The starting design is a nanobody that sits against a polymerase nucleotidyl transferase domain-containing protein, mainly through its CDR2 and CDR3 loops. All structures and outcomes here are computed rather than measured, so real binding may differ.

Target: MSTVRVTYFDKEAVHRALQEYVHALVERHPELEEVVLFGSLVTGTPVPGSDVDLLLILRESDRPFLERIARFLPSRFPVDVDVFPYTRAEIERMTADRNWLVCSALRTGRTLFRRSA

Starting binder: QVQLVETGGGLVQPGGSLRLSCTASGFTVIDHGMNWVRQAPGKGLEWLSGIIKLSDETYYADSVKGRFTISRDNAKNTLYLQMNSLQPDDTAVYFCAKGQVGARLGGGRGLGFRYWGQGTQVTVSS

This is the structural model for those sequences.
Amino acid sequence: MSTVRVTYFDKEAVHRALQEYVHALVERHPELEEVVLFGSLVTGTPVPGSDVDLLLILRESDRPFLERIARFLPSRFPVDVDVFPYTRAEIERMTADRNWLVCSALRTGRTLFRRSA
Amino acid sequence: QVQLVETGGGLVQPGGSLRLSCTASGFTVIDHGMNWVRQAPGKGLEWLSGIIKLSDETYYADSVKGRFTISRDNAKNTLYLQMNSLQPDDTAVYFCAKGQVGARLGGGRGLGFRYWGQGTQVTVSS
Repeated sequence: MSTVRVTYFDKEAVHRALQEYVHALVERHPELEEVVLFGSLVTGTPVPGSDVDLLLILRESDRPFLERIARFLPSRFPVDVDVFPYTRAEIERMTADRNWLVCSALRTGRTLFRRSA
Repeated sequence: QVQLVETGGGLVQPGGSLRLSCTASGFTVIDHGMNWVRQAPGKGLEWLSGIIKLSDETYYADSVKGRFTISRDNAKNTLYLQMNSLQPDDTAVYFCAKGQVGARLGGGRGLGFRYWGQGTQVTVSS
């Protein structure tokens, strides 16, 4: 008789789904240079309803921010995923402006992918 | 338990203003993307505006840009939509929703919001 593995937050299932999703993103989006996981999954306090927060660093983009979100957002994932697809130029500007989201993601986040130069 | 309650709707004349409120419980609004969405009579859902988690960064649909302003009051755990220069085609039920800012509604798998309120009616009529 198999044991049901469903918990308040199944950390292992989320990490497996994340690996598959990042792999698919990297294959589909050559402009994607880095993927940074941040938020509760990195700081160690996830609860039921916790999001996966991903900073997606793009070399460049000719798309408005909202269109980028639609391109990167997964069609299916076991928990909510928030994606933040910014270009390097935008990241530099946001960091100079001390944007809390970007600064905290870069300081405390964990890089899941970085494209080789 | 996540709950969202919209208030502040009503009848207003063309050119008028209204401020909608969305009080959240079961989560903290600054820690999530928050959005306003509407559904006009006989039409599908339309995303209007969103505010980025942990940030003052805001985005608007072209149909409301310049007339509507999203904001949040973290002390009251409440999201607002200030609506100015209202026109008859702004008549709709207005919803707040928790989730990815700018997610497309009805367009594809996984793009819908999982958490939203029951809505508040706004009617713009002379």

Numbering runs sequentially along each chain, without an antibody scheme. In the binder's CDR2, I52 and K53 lie against target F84, L54 against target W100 and L101, and Y59 against target F65 and L66. In CDR3, K98 and R114 form salt bridges with target D80. Each trial edits the best design so far, the incumbent.

What does Q100G do to binding?

Result: It strengthens predicted binding, and this variant becomes the incumbent. The binder's glutamine lies against target I69, L73, D82 and V83 and hydrogen-bonds to the V83 backbone, while glycine only grazes D82. The pose shifts, and binder H32 loses its hydrogen bond to target D51. These losses don't explain the gain, though glycine may let CDR3 settle with less strain.

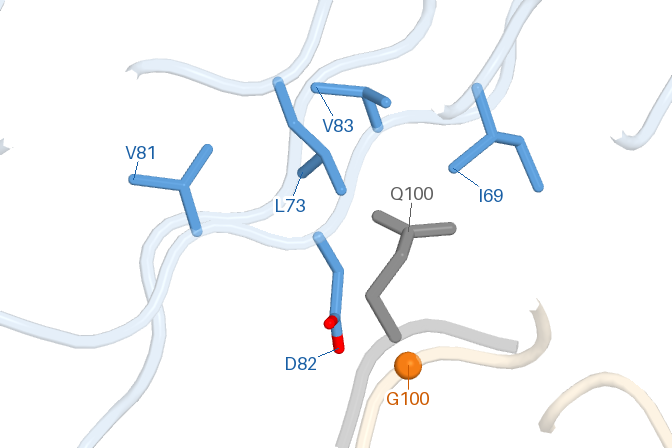
Q100G beside target I69, L73, V81, D82 and V83, with the old side chain gray, the new one orange and target residues blue. Here and below, any dashes link polar atoms that lie close in one sampled model; some don't hold up in repeat predictions, and the text doesn't count them.

Does the variant with L54G and R104P bind better or worse than the incumbent?

Result: Far worse; predicted binding drops sharply. Binder L54 nestles against target W100 and L101 and shares a backbone hydrogen bond with L101, whereas glycine merely brushes W100. Proline gives up R104's faint contact with target L73 and V81. As the binder moves, its L105 meets target L66 and its S55 loses a hydrogen bond to target N99. This trial alone cannot divide the blame.

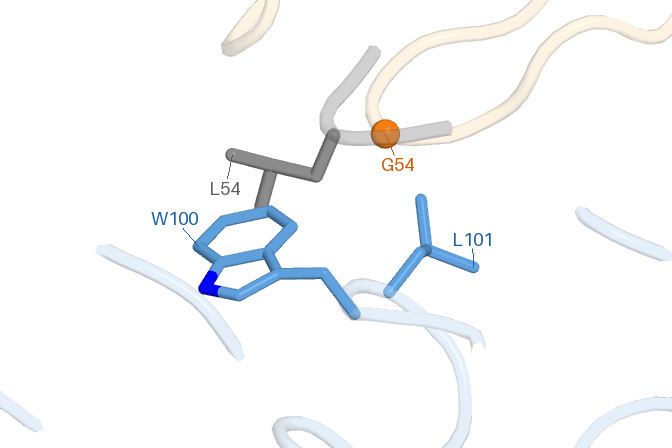
L54G beside target W100 and L101.

What happens to binding if we go with Y59W?

Result: Modelled binding gets weaker. Tryptophan covers target F65 and L66 as tyrosine does, but the binder repositions. Its R114 gains contacts with target F77 and V79, while S55 loses its bond to target N99 and E57 its packing against target Y86. The larger ring may nudge CDR2 out of place.

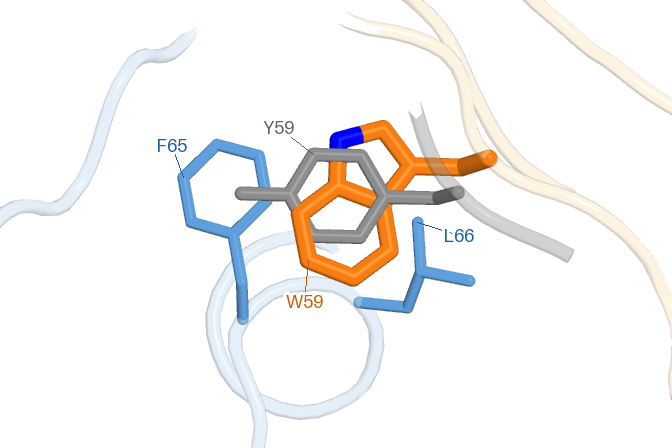
Y59W beside target F65 and L66.

Is the interaction likely to be reinforced by L54G alone?

Result: No, it is predicted to be severely undermined. Glycine only skims target W100 and L101, the backbone hydrogen bond disappears and the pose changes. Removing leucine is thus enough for a large loss, probably because it leaves this hydrophobic patch uncovered.

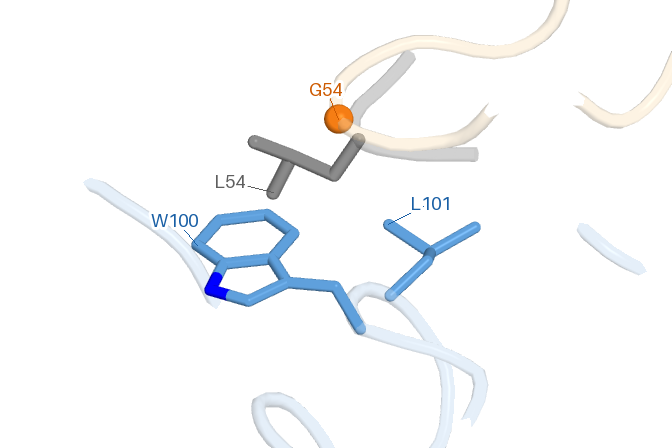
L54G with target W100 and L101.

What do K53P and L54G together do to binding?

Result: They greatly weaken predicted binding. In the incumbent, binder K53 forms a salt bridge with target D53 and rests against target F84 and L101, beside L54's patch. The variant cannot be placed reliably, so its contacts are unknown, but proline offers no charge and glycine no hydrophobic side chain.

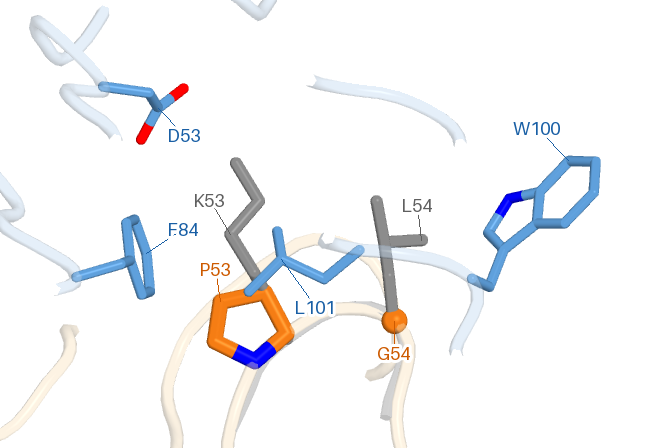
K53P and L54G laid onto the earlier design's pose, beside target D53, F84, W100 and L101.

Does the Y59D variant bind better or worse than the incumbent?

Result: Much worse, by prediction. The tyrosine that covers target F65 and L66 is gone, and no dependable pose emerges. A short, charged aspartate is presumably a poor partner for those oily side chains.

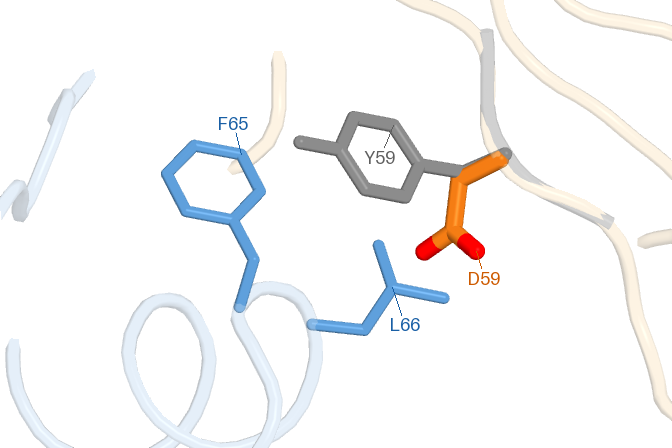
Y59D laid onto the earlier design's pose, beside target F65 and L66.

What happens if we go with I30F and G112R?

Result: Predicted binding improves, and both edits join the incumbent. In CDR1, I30 has no lasting target contact, but phenylalanine reaches target W100. Binder position 112 makes no stable contact before or after. Binder K53 also gains a salt bridge with target D82 and loses its packing against target L101. The aromatic pairing is a plausible cause, though neither edit is tested alone.

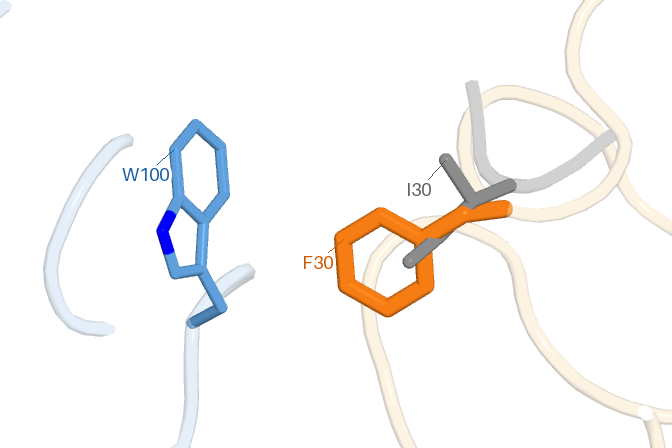
I30F beside target W100.

Is V101M likely to reinforce the interaction?

Result: Yes, it is expected to, and the edit is carried forward. Binder V101 hardly reaches target L66 and I69, while the longer, flexible methionine settles against both. Nearby, binder R104 now leans on target L66 and hydrogen-bonds to its backbone, and binder L105 meets target A70. Better hydrophobic reach seems to seat CDR3 along this helix.

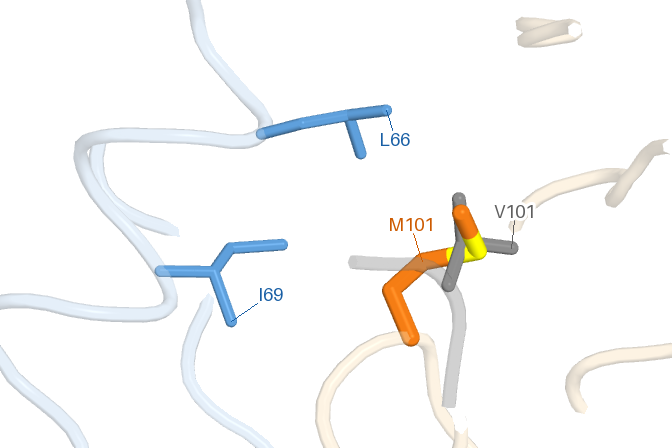
V101M beside target L66 and I69.

What does M101L do to binding?

Result: Nothing notable; predicted binding holds steady, and methionine stays. Leucine keeps the contacts with target L66 and I69 and adds F65. Either hydrophobic side chain appears adequate, and the added contact brings no clear benefit.

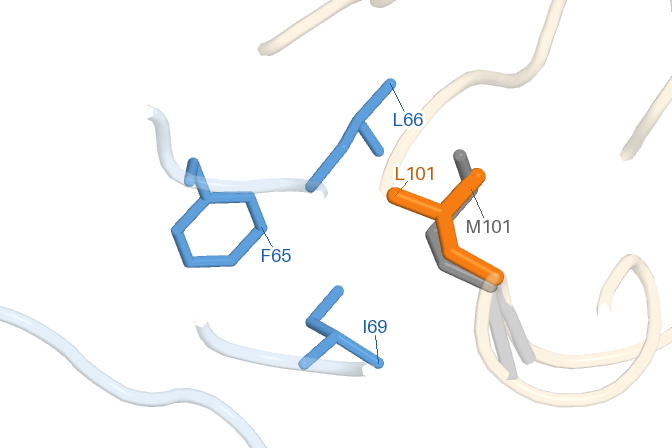
M101L beside target F65, L66 and I69.

Does the R104P variant bind better or worse than the incumbent?

Result: Worse; computed binding drops. Proline loses arginine's packing and hydrogen bond with target L66, and binder L105 moves from target A70 to L66. The lost contacts may be responsible, as may proline's constraint on the loop.

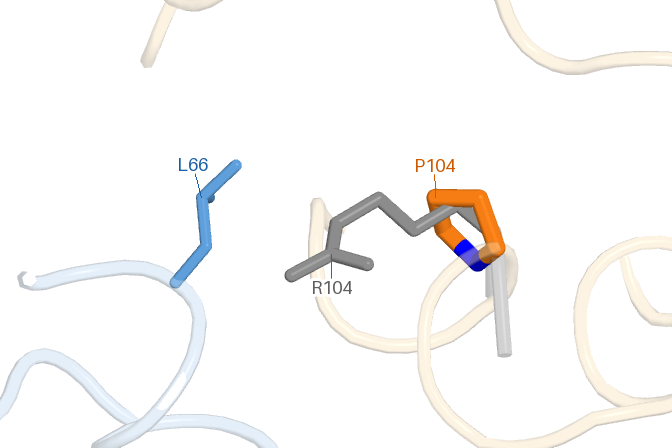
R104P beside target L66.

What happens to binding with L54F and S55T?

Result: It gets far weaker in the prediction. Phenylalanine still meets target W100 and L101 but lacks leucine's backbone hydrogen bond. Threonine trades serine's bond to target N99 for packing against target L101, and binder F30 loses contact with target W100. The extra bulk may disrupt a close fit, though either edit could be the cause.

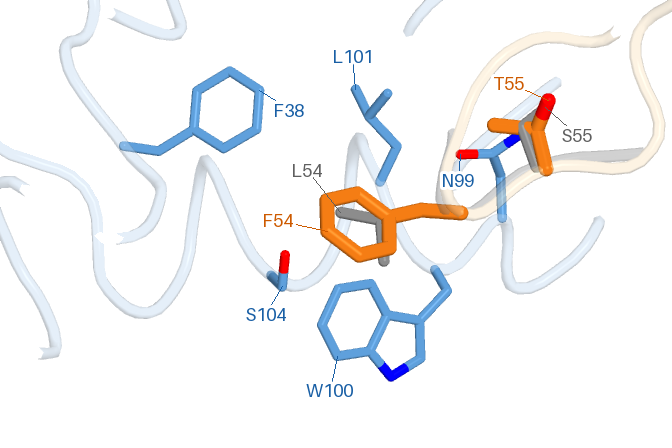
L54F and S55T beside target F38, N99, W100, L101 and S104.

Are K53H and L105V likely to reinforce the interaction?

Result: No, they are predicted to undermine it badly. The incumbent's K53 pairs with target D53 and D82 and lies against F84, while its L105 touches target A70. Histidine is shorter than lysine and mostly neutral, so it probably cannot sustain those salt bridges. The variant's pose is too uncertain to check this, and valine may contribute too.

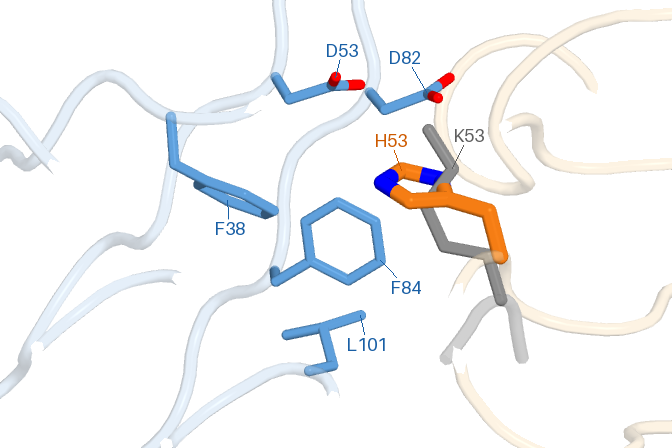
K53H beside target F38, D53, D82, F84 and L101.

What does G100I do to binding?

Result: It sharply weakens modelled binding. Where glycine just brushes target D82, isoleucine presses against D80 and D82, and binder R104 loses its bond to the target L66 backbone. Since glutamine also trails glycine, this position seems to need space or backbone freedom more than contact.

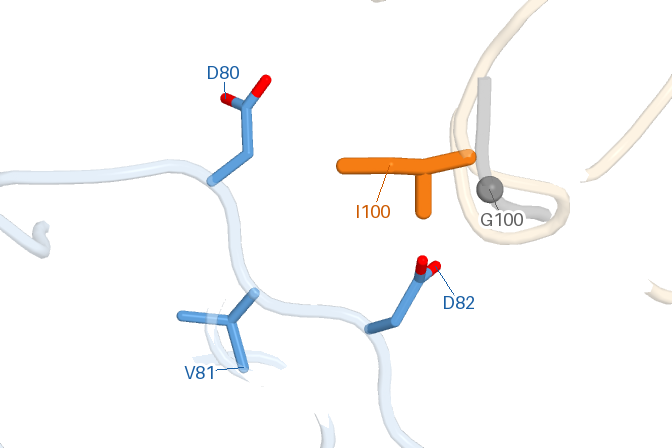
G100I beside target D80, V81 and D82.

Does the variant with I52V and M101F bind better or worse?

Result: Neither; predicted binding is about the same, and the incumbent stands. Valine keeps isoleucine's contact with target F84, and phenylalanine keeps methionine's with target L66 and I69. Both positions appear to tolerate hydrophobic swaps, although opposing effects could cancel.

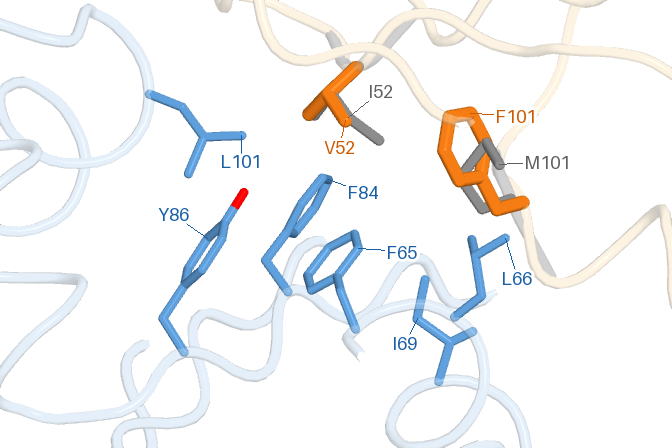
M101F and I52V beside target F65, L66, I69, F84, Y86 and L101.

What happens if we go with K53F and L54M?

Result: Predicted binding falls a long way. Phenylalanine contacts target F38, D53, F84 and L101 but forfeits lysine's salt bridges with target D53 and D82. Methionine keeps the backbone bond to target L101 but loses leucine's packing there and against target W100. The new ring contacts apparently cannot offset these combined losses.

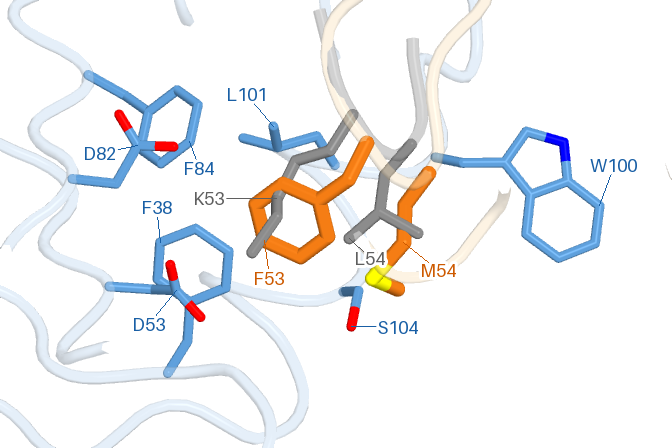
K53F and L54M beside target F38, D53, D82, F84, W100, L101 and S104.

Is the interaction likely to be reinforced by Y59D and R104S?

Result: No, it is expected to weaken. Aspartate keeps only a trace of tyrosine's contact with target F65 and L66, and serine scarcely reaches L66, losing arginine's hydrogen bond. Binder E57 trades target Y86 for M94, and binder M101 lets go of target I69. Binder I52 and L105 gain target F65 and I69 respectively, which seems too little to compensate.

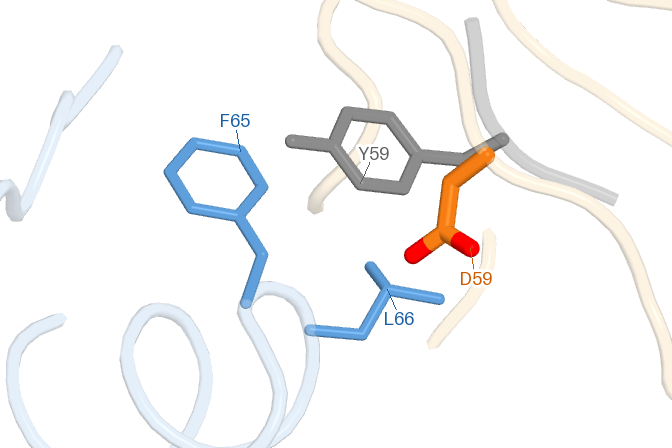
Y59D beside target F65 and L66.

The best design overall carries I30F, Q100G, V101M and G112R. It is predicted to bind far better than the start, with a confidently modelled interface.

Final binder: QVQLVETGGGLVQPGGSLRLSCTASGFTVFDHGMNWVRQAPGKGLEWLSGIIKLSDETYYADSVKGRFTISRDNAKNTLYLQMNSLQPDDTAVYFCAKGGMGARLGGGRGLRFRYWGQGTQVTVSS

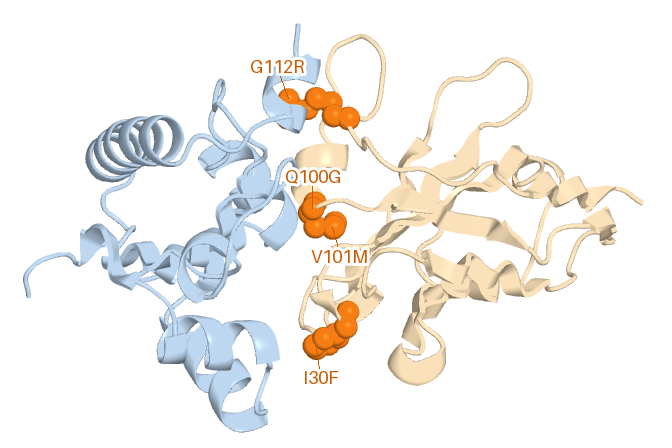
The whole final complex, with the target pale blue, the binder pale orange and side chains that differ from the start as orange spheres.

Against this target, the predictions favor a closely fitted CDR2. That means a positive lysine at binder position 53 for target D53 and D82, leucine at 54 for target W100 and L101, and tyrosine at 59 for target F65 and L66. Binder S55 and E57 add hydrogen bonds to target N99 and Y86, and a hydrophobic residue at 52 covers target F84. In CDR1, phenylalanine at 30 reaches target W100, though its benefit is seen only alongside G112R.

In CDR3, they favor glycine at 100, a hydrophobic side chain larger than valine at 101 for target L66 and I69, and arginine at 104 for the target L66 backbone. They argue against bulk at binder position 100, glycine at 54, aspartate or tryptophan at 59, and proline at 104. On the evidence of paired edits only, they also discourage removing the charge at 53 or enlarging 54 and 55 together.